# Fitting a minibinder to a chorismate mutase surface

A protein surface that mixes charged side chains, small hydrophobic patches and exposed backbone is awkward to bind, because each polar group a binder covers loses contact with water. The target here, a chorismate mutase domain-containing protein from Actinomycetes, posed that problem along one helix and its flanking loops.

Target sequence: MSIVEVRSQIDLIDEQIVKLLAARQKLVKEAARYKSDEHAVRAPDRRATMMARRREWAITEGVSPDVVGRVYEAMIDSFIDLELQEHARITETSPDG

The starting minibinder, 80 residues long: MSEEERRERYRELLKEAKEELEEILEEMKEEGFPEMYIDHLESVIRDAESWIENDPTEDNVNALEIYIGALRRLIRKRRQ

Predicted starting complex, target first:
């Protein structure tokens, strides 16, 4: 396989990753409706366990746990920020519920 | 159980988990596992040391238990 073909295959994978991120975003926005406050959105009491689970999956698949860890740290922080914005929007339009 | 008693219990559990991770590290070195697993496990042990001193929580205990389980499964697979 040529480098051009390898790069083309990577592009196909990256497109699928973006589609999965779109699906994740929809669920993150939905989750904001069930959370009472910013603490619930940040979920600090679950963070280490969540990250360990992703690294466990990396080990099972033979992917570098360091690579997967770095990706998920950035992704989770980014989606927490997005969820906080969505939670604030929901609370502003539906303050009692 | 008081918050201080709970923290001390988690500290004890973290120490036990760290000892097991250290045993796994020696085992992986002896069996010639790839450096990516050795380096990662050494990083986890450093996190455990910090958590024992500064952040003895249930979440951190659970994280170490997950690492232990994953690495023990990896070692069993290699031996098969």
């Amino acid at each position: 396989m040529s480098i051009v073909e390898v790069r083309s295959q990577i592009d196909l994978i990256d497109e699928q990753i973006v589609k999965l991120l779109a699906a994740r975003q929809k669920l993150v926005k939905e989750a904001a409706r069930y959370k009472s406050d910013e603490h619930a959105v940040r979920a600090p009491d679950r963070r280490a366990t969540m990250m360990a689970r992703r690294r466990e999956w990396a080990i099972t698949e033979g992917v570098s746990p360091d690579v997967v860890g770095r990706v998920y740290e950035a992704m989770i922080d980014s989606f927490i920020d997005l969820e906080l914005q969505e939670h604030a929007r929901i609370t502003e339009t539906s303050p009692d519920g | 159980m008081s918050e201080e008693e709970r923290r001390e219990r988690y500290r004890e559990l973290l120490k036990e988990a760290k000892e097991e991770l250290e045993e796994i590290l020696e085992e992986m070195k002896e069996e010639g596992f790839p450096e990516m697993y050795i380096d990662h496990l050494e990083s986890v042990i450093r996190d455990a040391e910090s958590w024992i001193e500064n952040d003895p929580t249930e979440d951190n205990v659970n994280a170490l238990e997950i690492y232990i389980g994953a690495l023990r499964r990896l070692i069993r697979k290699r031996r098969q």

All structures and outcomes described here were computed, and none was measured in an experiment.

The binder's third helix lay along the target from Asp45 to Ile59, while its second helix reached target Arg55, Ser64 and Pro65. In each round, a script changed the running best, initially the starting design, and the variant was compared with it.

## Round 1: aspartate 59 to serine

Binder Asp59, on the third helix, nestled against target Asp45, Arg46 and Ala48 and hydrogen-bonded to the backbone of Arg47, Ala48 and Thr49, as well as to Thr49's side chain. Changing it to serine brought a predicted loss. The variant could not be placed reliably, but serine was probably too short to sustain that network.

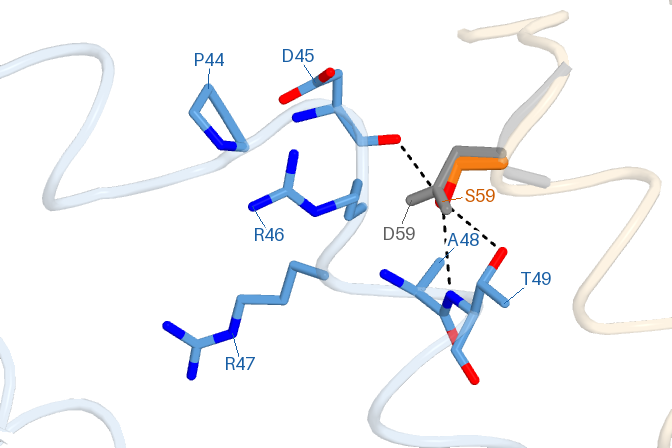
Aspartate 59 to serine beside target Pro44 through Thr49, with the old side chain gray, the new one orange and target residues blue. Each close-up shows one of several predicted models, with close polar atoms joined by dashes; the description keeps to bonds found in a majority of the models.

## Round 2: aspartate 59 to glutamate, asparagine 62 to alanine

The hydrogen-bonding binder Asp59 became glutamate, while binder Asn62, which grazed target Thr49, became alanine. Predicted binding was much weaker, and no dependable complex emerged. Glutamate kept the charge, so its extra length may have spoiled the geometry, though the alanine could also have contributed.

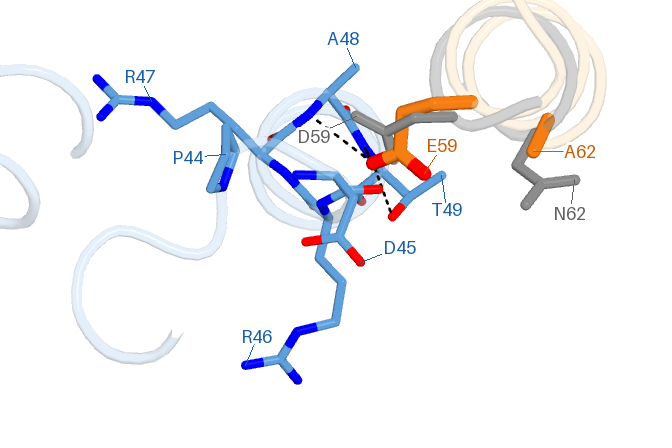
Aspartate 59 to glutamate and asparagine 62 to alanine, near target Pro44 through Thr49.

## Round 3: asparagine 62 to serine, alanine 70 to glutamate

Serine replaced binder Asn62, at the edge of target Thr49, and glutamate replaced binder Ala70, which rested against target Glu56. The pair produced a large predicted loss and an uncertain binding position. Repulsion between the glutamates was a plausible cause, although this round did not separate the changes.

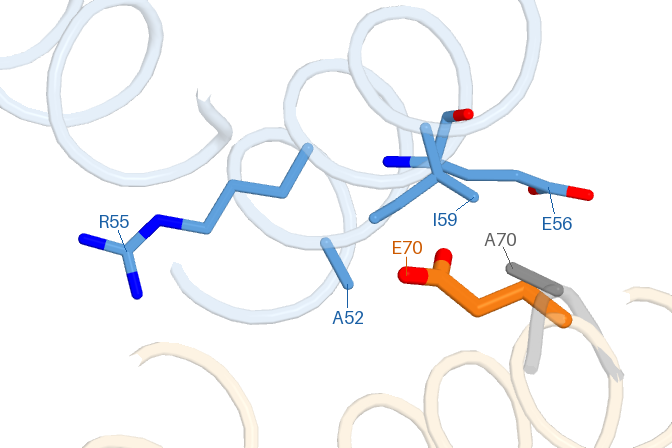
Alanine 70 to glutamate, with target Ala52, Arg55, Glu56 and Ile59.

## Round 4: isoleucine 66 to tyrosine

Binder Ile66 sat midway along the third helix, against target Ala52, Arg53 and Glu56. With tyrosine there, the design was a far poorer predicted binder. Its contacts could not be assigned, but the long ring may not have fitted between the helices.

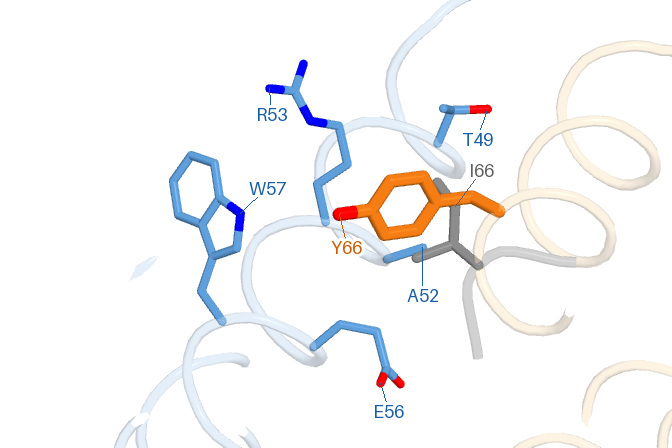
Isoleucine 66 to tyrosine, among target Thr49, Ala52, Arg53, Glu56 and Trp57.

## Round 5: histidine 40 to glutamate

On the second helix, binder His40 leaned on target Arg55 and Pro65. The glutamate variant was predicted to bind more tightly and became the running best. Glu40 kept both contacts and added a salt bridge to Arg55, a pairing of opposite charges that likely explained the gain.

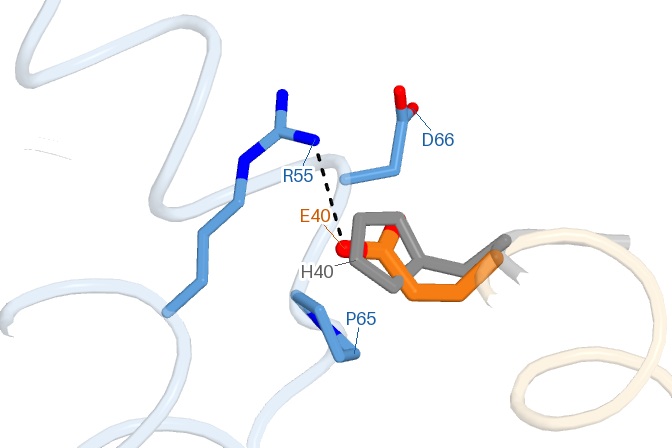
Histidine 40 to glutamate, beside target Arg55, Pro65 and Asp66.

## Round 6: glutamate 40 to asparagine, leucine 71 to tyrosine

Binder Glu40, which touched target Pro65 and paired with Arg55, became asparagine, and binder Leu71, against target Ile59, became tyrosine. Predicted binding was stronger, and both changes were carried forward.

Asn40 retained only the Pro65 contact, Tyr71 stayed on Ile59, and binder Trp51 newly met target Ala48. The larger ring perhaps covered Ile59 well enough to outweigh the missing salt bridge, but this round alone could not assign credit.

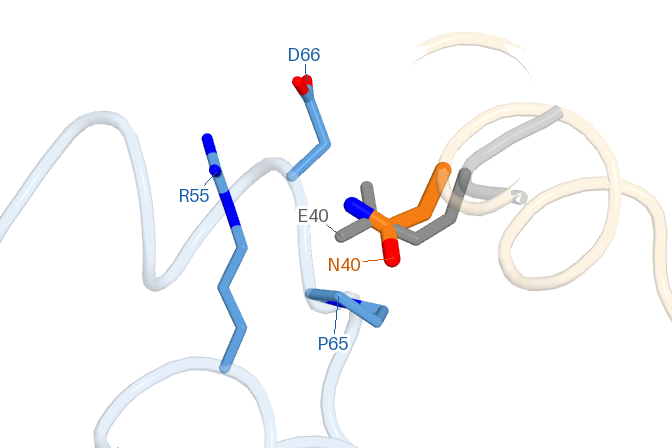
Glutamate 40 to asparagine, beside target Arg55, Pro65 and Asp66.

## Round 7: asparagine 62 to aspartate

Binder Asn62 only brushed target Thr49. Changing it to aspartate left predicted binding about the same, so the running best kept asparagine. Asp62 made the same glancing contact, and binder Ile66 also reached Thr49. The position seemed too peripheral for the charge to matter.

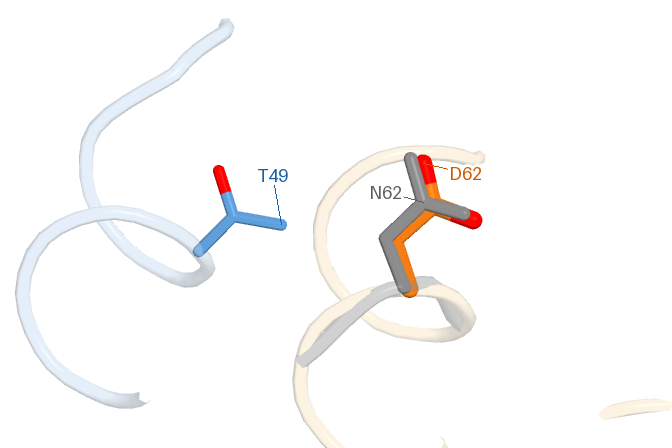
Asparagine 62 to aspartate, next to target Thr49.

## Round 8: asparagine 40 to histidine

Binder Asn40 touched only target Pro65. Returning it to histidine gave a large predicted gain and a new running best. His40 contacted both Arg55 and Pro65 on the target, while binder Trp51 left target Ala48. The flat ring probably spanned its two partners better than the small amide could.

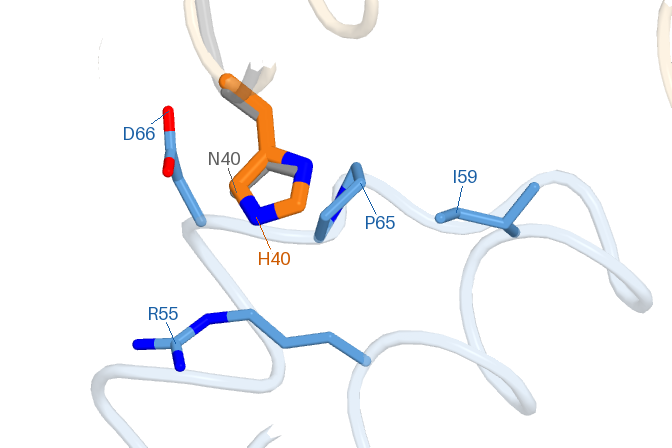
Asparagine 40 to histidine, with target Arg55, Ile59, Pro65 and Asp66.

## Round 9: isoleucine 66 to lysine

In the running best, binder Ile66 lay against target Ala52 and Glu56. The lysine variant was predicted to bind much more weakly. Lys66 touched target Thr49, Ala52 and Arg53, forming no salt bridge with Glu56. A flexible, charged chain was presumably a poor substitute for compact hydrophobic packing, especially near an arginine.

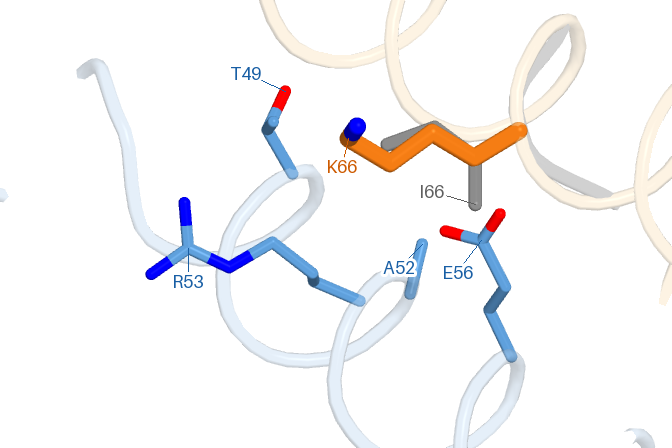
Isoleucine 66 to lysine, among target Thr49, Ala52, Arg53 and Glu56.

## Round 10: alanine 70 to glutamine, leucine 74 to phenylalanine

Binder Ala70, now touching target Glu56 and Ile59, became glutamine, and binder Leu74, also on Ile59, became phenylalanine. A large predicted loss followed, with no trustworthy arrangement of the chains. Added bulk from either change may have crowded the area around Ile59.

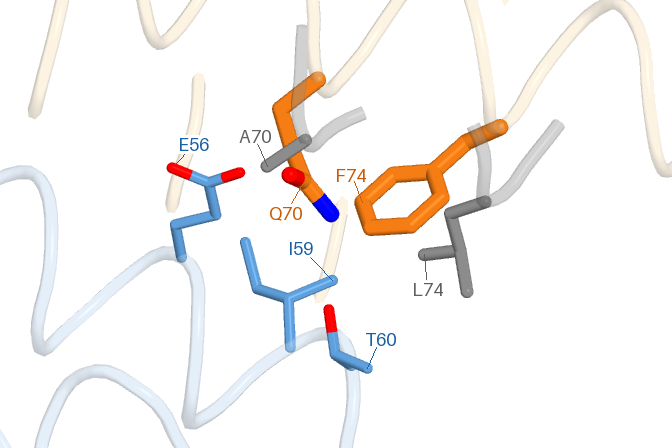
Alanine 70 to glutamine and leucine 74 to phenylalanine, near target Glu56, Ile59 and Thr60.

## Round 11: histidine 40 to aspartate

Aspartate took the place of binder His40, the ring resting on target Arg55 and Pro65. Predicted binding was far weaker. Asp40 formed a salt bridge with Arg55 and still touched Pro65. Elsewhere, binder Trp51 met target Ala48, and binder Ala70 lost target Ile59.

Charge alone was evidently insufficient. Histidine and glutamate both lay closely against Arg55, whereas the shorter aspartate and asparagine did not, suggesting that reach mattered.

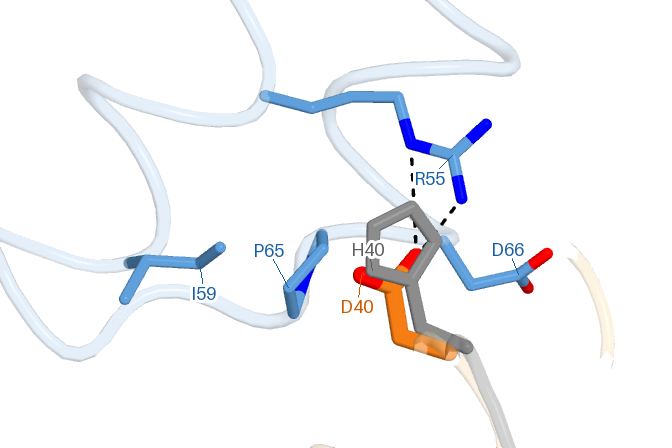
Histidine 40 to aspartate, with target Arg55, Ile59, Pro65 and Asp66.

## Round 12: leucine 74 to tyrosine

Binder Leu74, late in the third helix, contacted target Ile59. With tyrosine, predicted binding was essentially unchanged, and leucine stayed. Tyr74 held on to Ile59, although binder Ala70 lost touch with it. There appeared to be room for a ring here, but no net benefit.

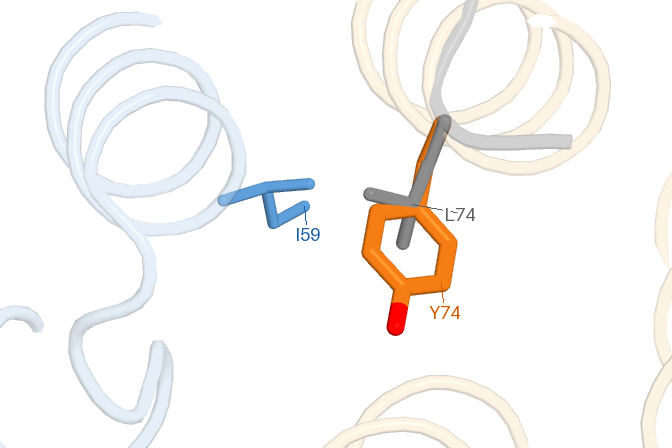
Leucine 74 to tyrosine, beside target Ile59.

## Round 13: alanine 70 to tryptophan, tyrosine 71 to valine

Tryptophan replaced binder Ala70, against target Glu56 and Ile59, and valine replaced binder Tyr71, also against Ile59. The result was a much poorer predicted binder whose placement remained unresolved. Tryptophan might have wedged the helices apart, valine might have uncovered Ile59, or both.

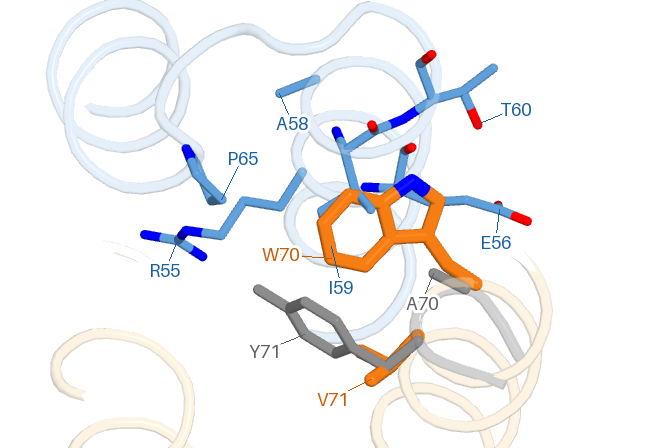
Alanine 70 to tryptophan and tyrosine 71 to valine, overlaid on the earlier design's pose near target Arg55, Glu56, Ile59 and Pro65.

## Round 14: tyrosine 37 to glutamine

From the second helix, binder Tyr37 reached target Ile59 and Pro65. Changing it to glutamine led to a predicted loss. Gln37 found no lasting partner, and binder Met36 lost its contact with target Val63. The aromatic ring likely suited this nonpolar patch better than a polar amide.

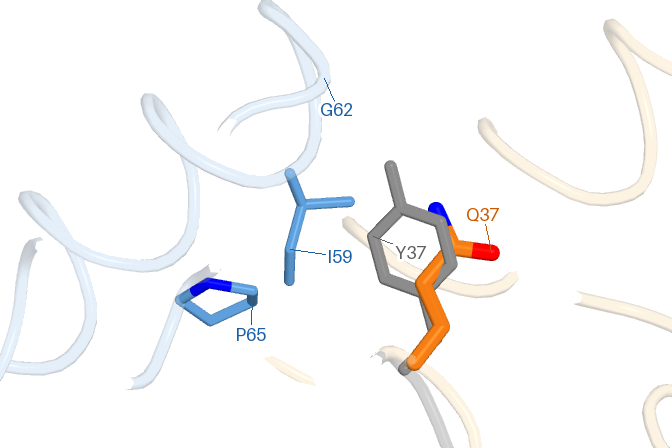
Tyrosine 37 to glutamine, near target Ile59, Gly62 and Pro65.

## Round 15: aspartate 59 to valine, isoleucine 66 to arginine

Binder Asp59, hydrogen-bonded to the target backbone from Arg47 to Thr49, became valine, and binder Ile66, on target Ala52 and Glu56, became arginine. This design was predicted to bind far more weakly.

Val59 merely skimmed target Ala48 and Thr49. Arg66 gained a salt bridge to target Glu56 but sat near the like-charged Arg53. Binder His40 lost its contact with target Arg55, binder Tyr67 its hydrogen bond to that arginine, and binder Ala63 its contact with target Ala48. The salt bridge apparently could not offset such widespread disruption, to which either change may have contributed.

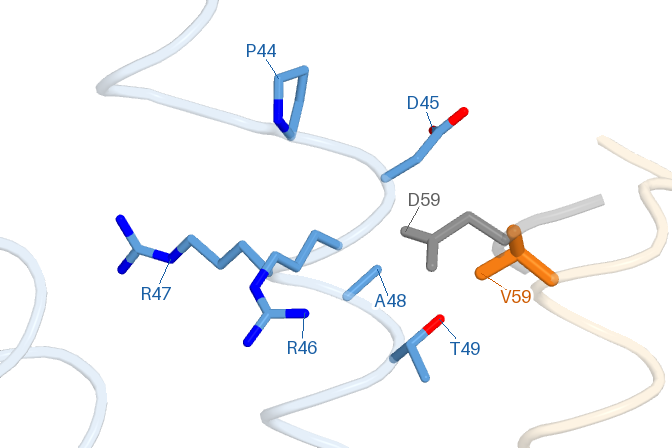
Aspartate 59 to valine, beside target Pro44 through Thr49.

## Round 16: alanine 63 to leucine

Binder Ala63, one helical turn from Asp59, touched target Ala48. Leucine there caused a large predicted loss. Leu63 reached both Ala48 and Thr49, but binder Asp59 lost target Asp45 and Arg46 and its hydrogen bond to the Arg47 backbone. The bigger side chain probably pushed its neighbor partly out of position.

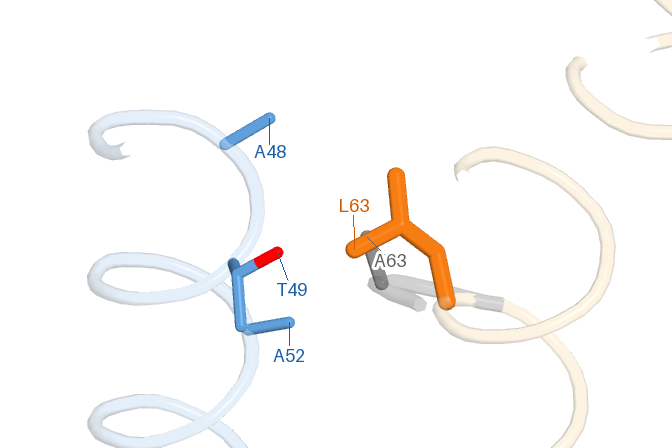
Alanine 63 to leucine, with target Ala48, Thr49 and Ala52.

## Round 17: alanine 70 to glutamate

Binder Ala70, against target Glu56 and Ile59, became glutamate, this time alone. Predicted binding was much weaker. Glu70 kept both contacts and hydrogen-bonded to the side chain and backbone of target Thr60, but its charge lay close to Glu56, and binder Leu74 lost Ile59. Repulsion and disturbed packing likely outweighed the new bonds.

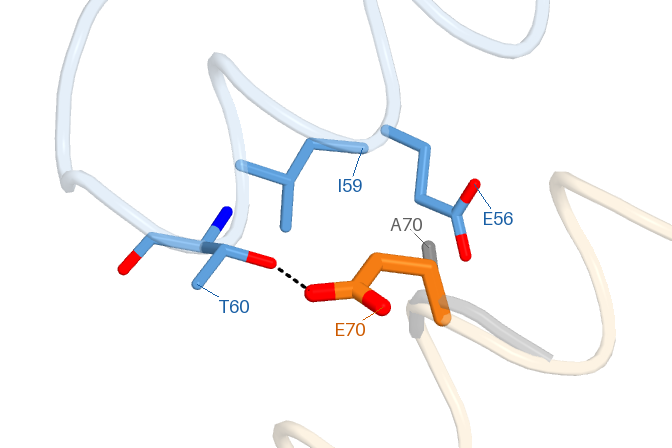
Alanine 70 to glutamate, near target Glu56, Ile59 and Thr60.

## The final design: leucine 71 to tyrosine

The best design overall came from round 8: MSEEERRERYRELLKEAKEELEEILEEMKEEGFPEMYIDHLESVIRDAESWIENDPTEDNVNALEIYIGAYRRLIRKRRQ

It was predicted to bind far more tightly than the starting design. Because position 40 had returned to histidine, the only net change was leucine 71 to tyrosine, which therefore earned the credit. Both side chains touched target Ile59, so that contact alone did not explain the gain. However, binder Tyr37 and Ala70 now also met Ile59, suggesting a snugger fit around it.

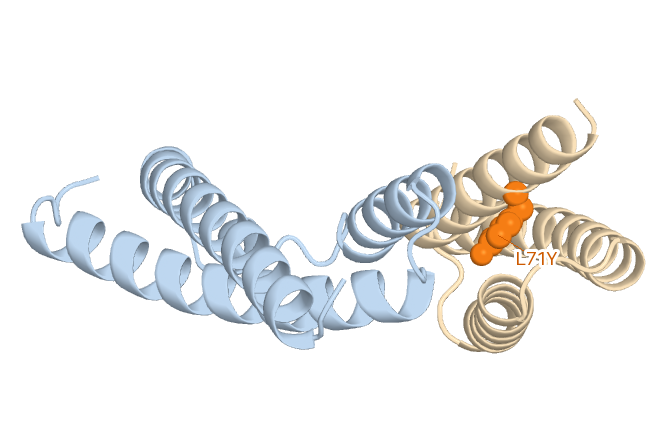
The final complex, with the target pale blue, the binder pale orange and the changed side chain, Tyr71, as orange spheres.

## What this target wants from a binder

At one end of the site, the predictions favored binder Asp59 hydrogen-bonding to the backbone at the start of the target helix. Along that helix, they favored small alanines at binder positions 63 and 70, with the compact, hydrophobic Ile66 between them. Binder Tyr67 hydrogen-bonded to target Arg55 and binder Arg73 paired with target Glu56, though neither was varied.

At the other end, the predictions favored enclosing target Ile59 with binder Tyr37, Tyr71 and a leucine or tyrosine at 74. Binder position 40 did best with a side chain able to lie against both target Arg55 and Pro65. Histidine served, and glutamate surpassed it alongside Leu71 but was never tried with Tyr71.

The predictions argued against disturbing binder Asp59, adding bulk at 63, putting tyrosine or lysine at 66, or placing an acid at 70 beside target Glu56. New salt bridges and hydrogen bonds did not strengthen predicted binding when existing packing was lost along the way.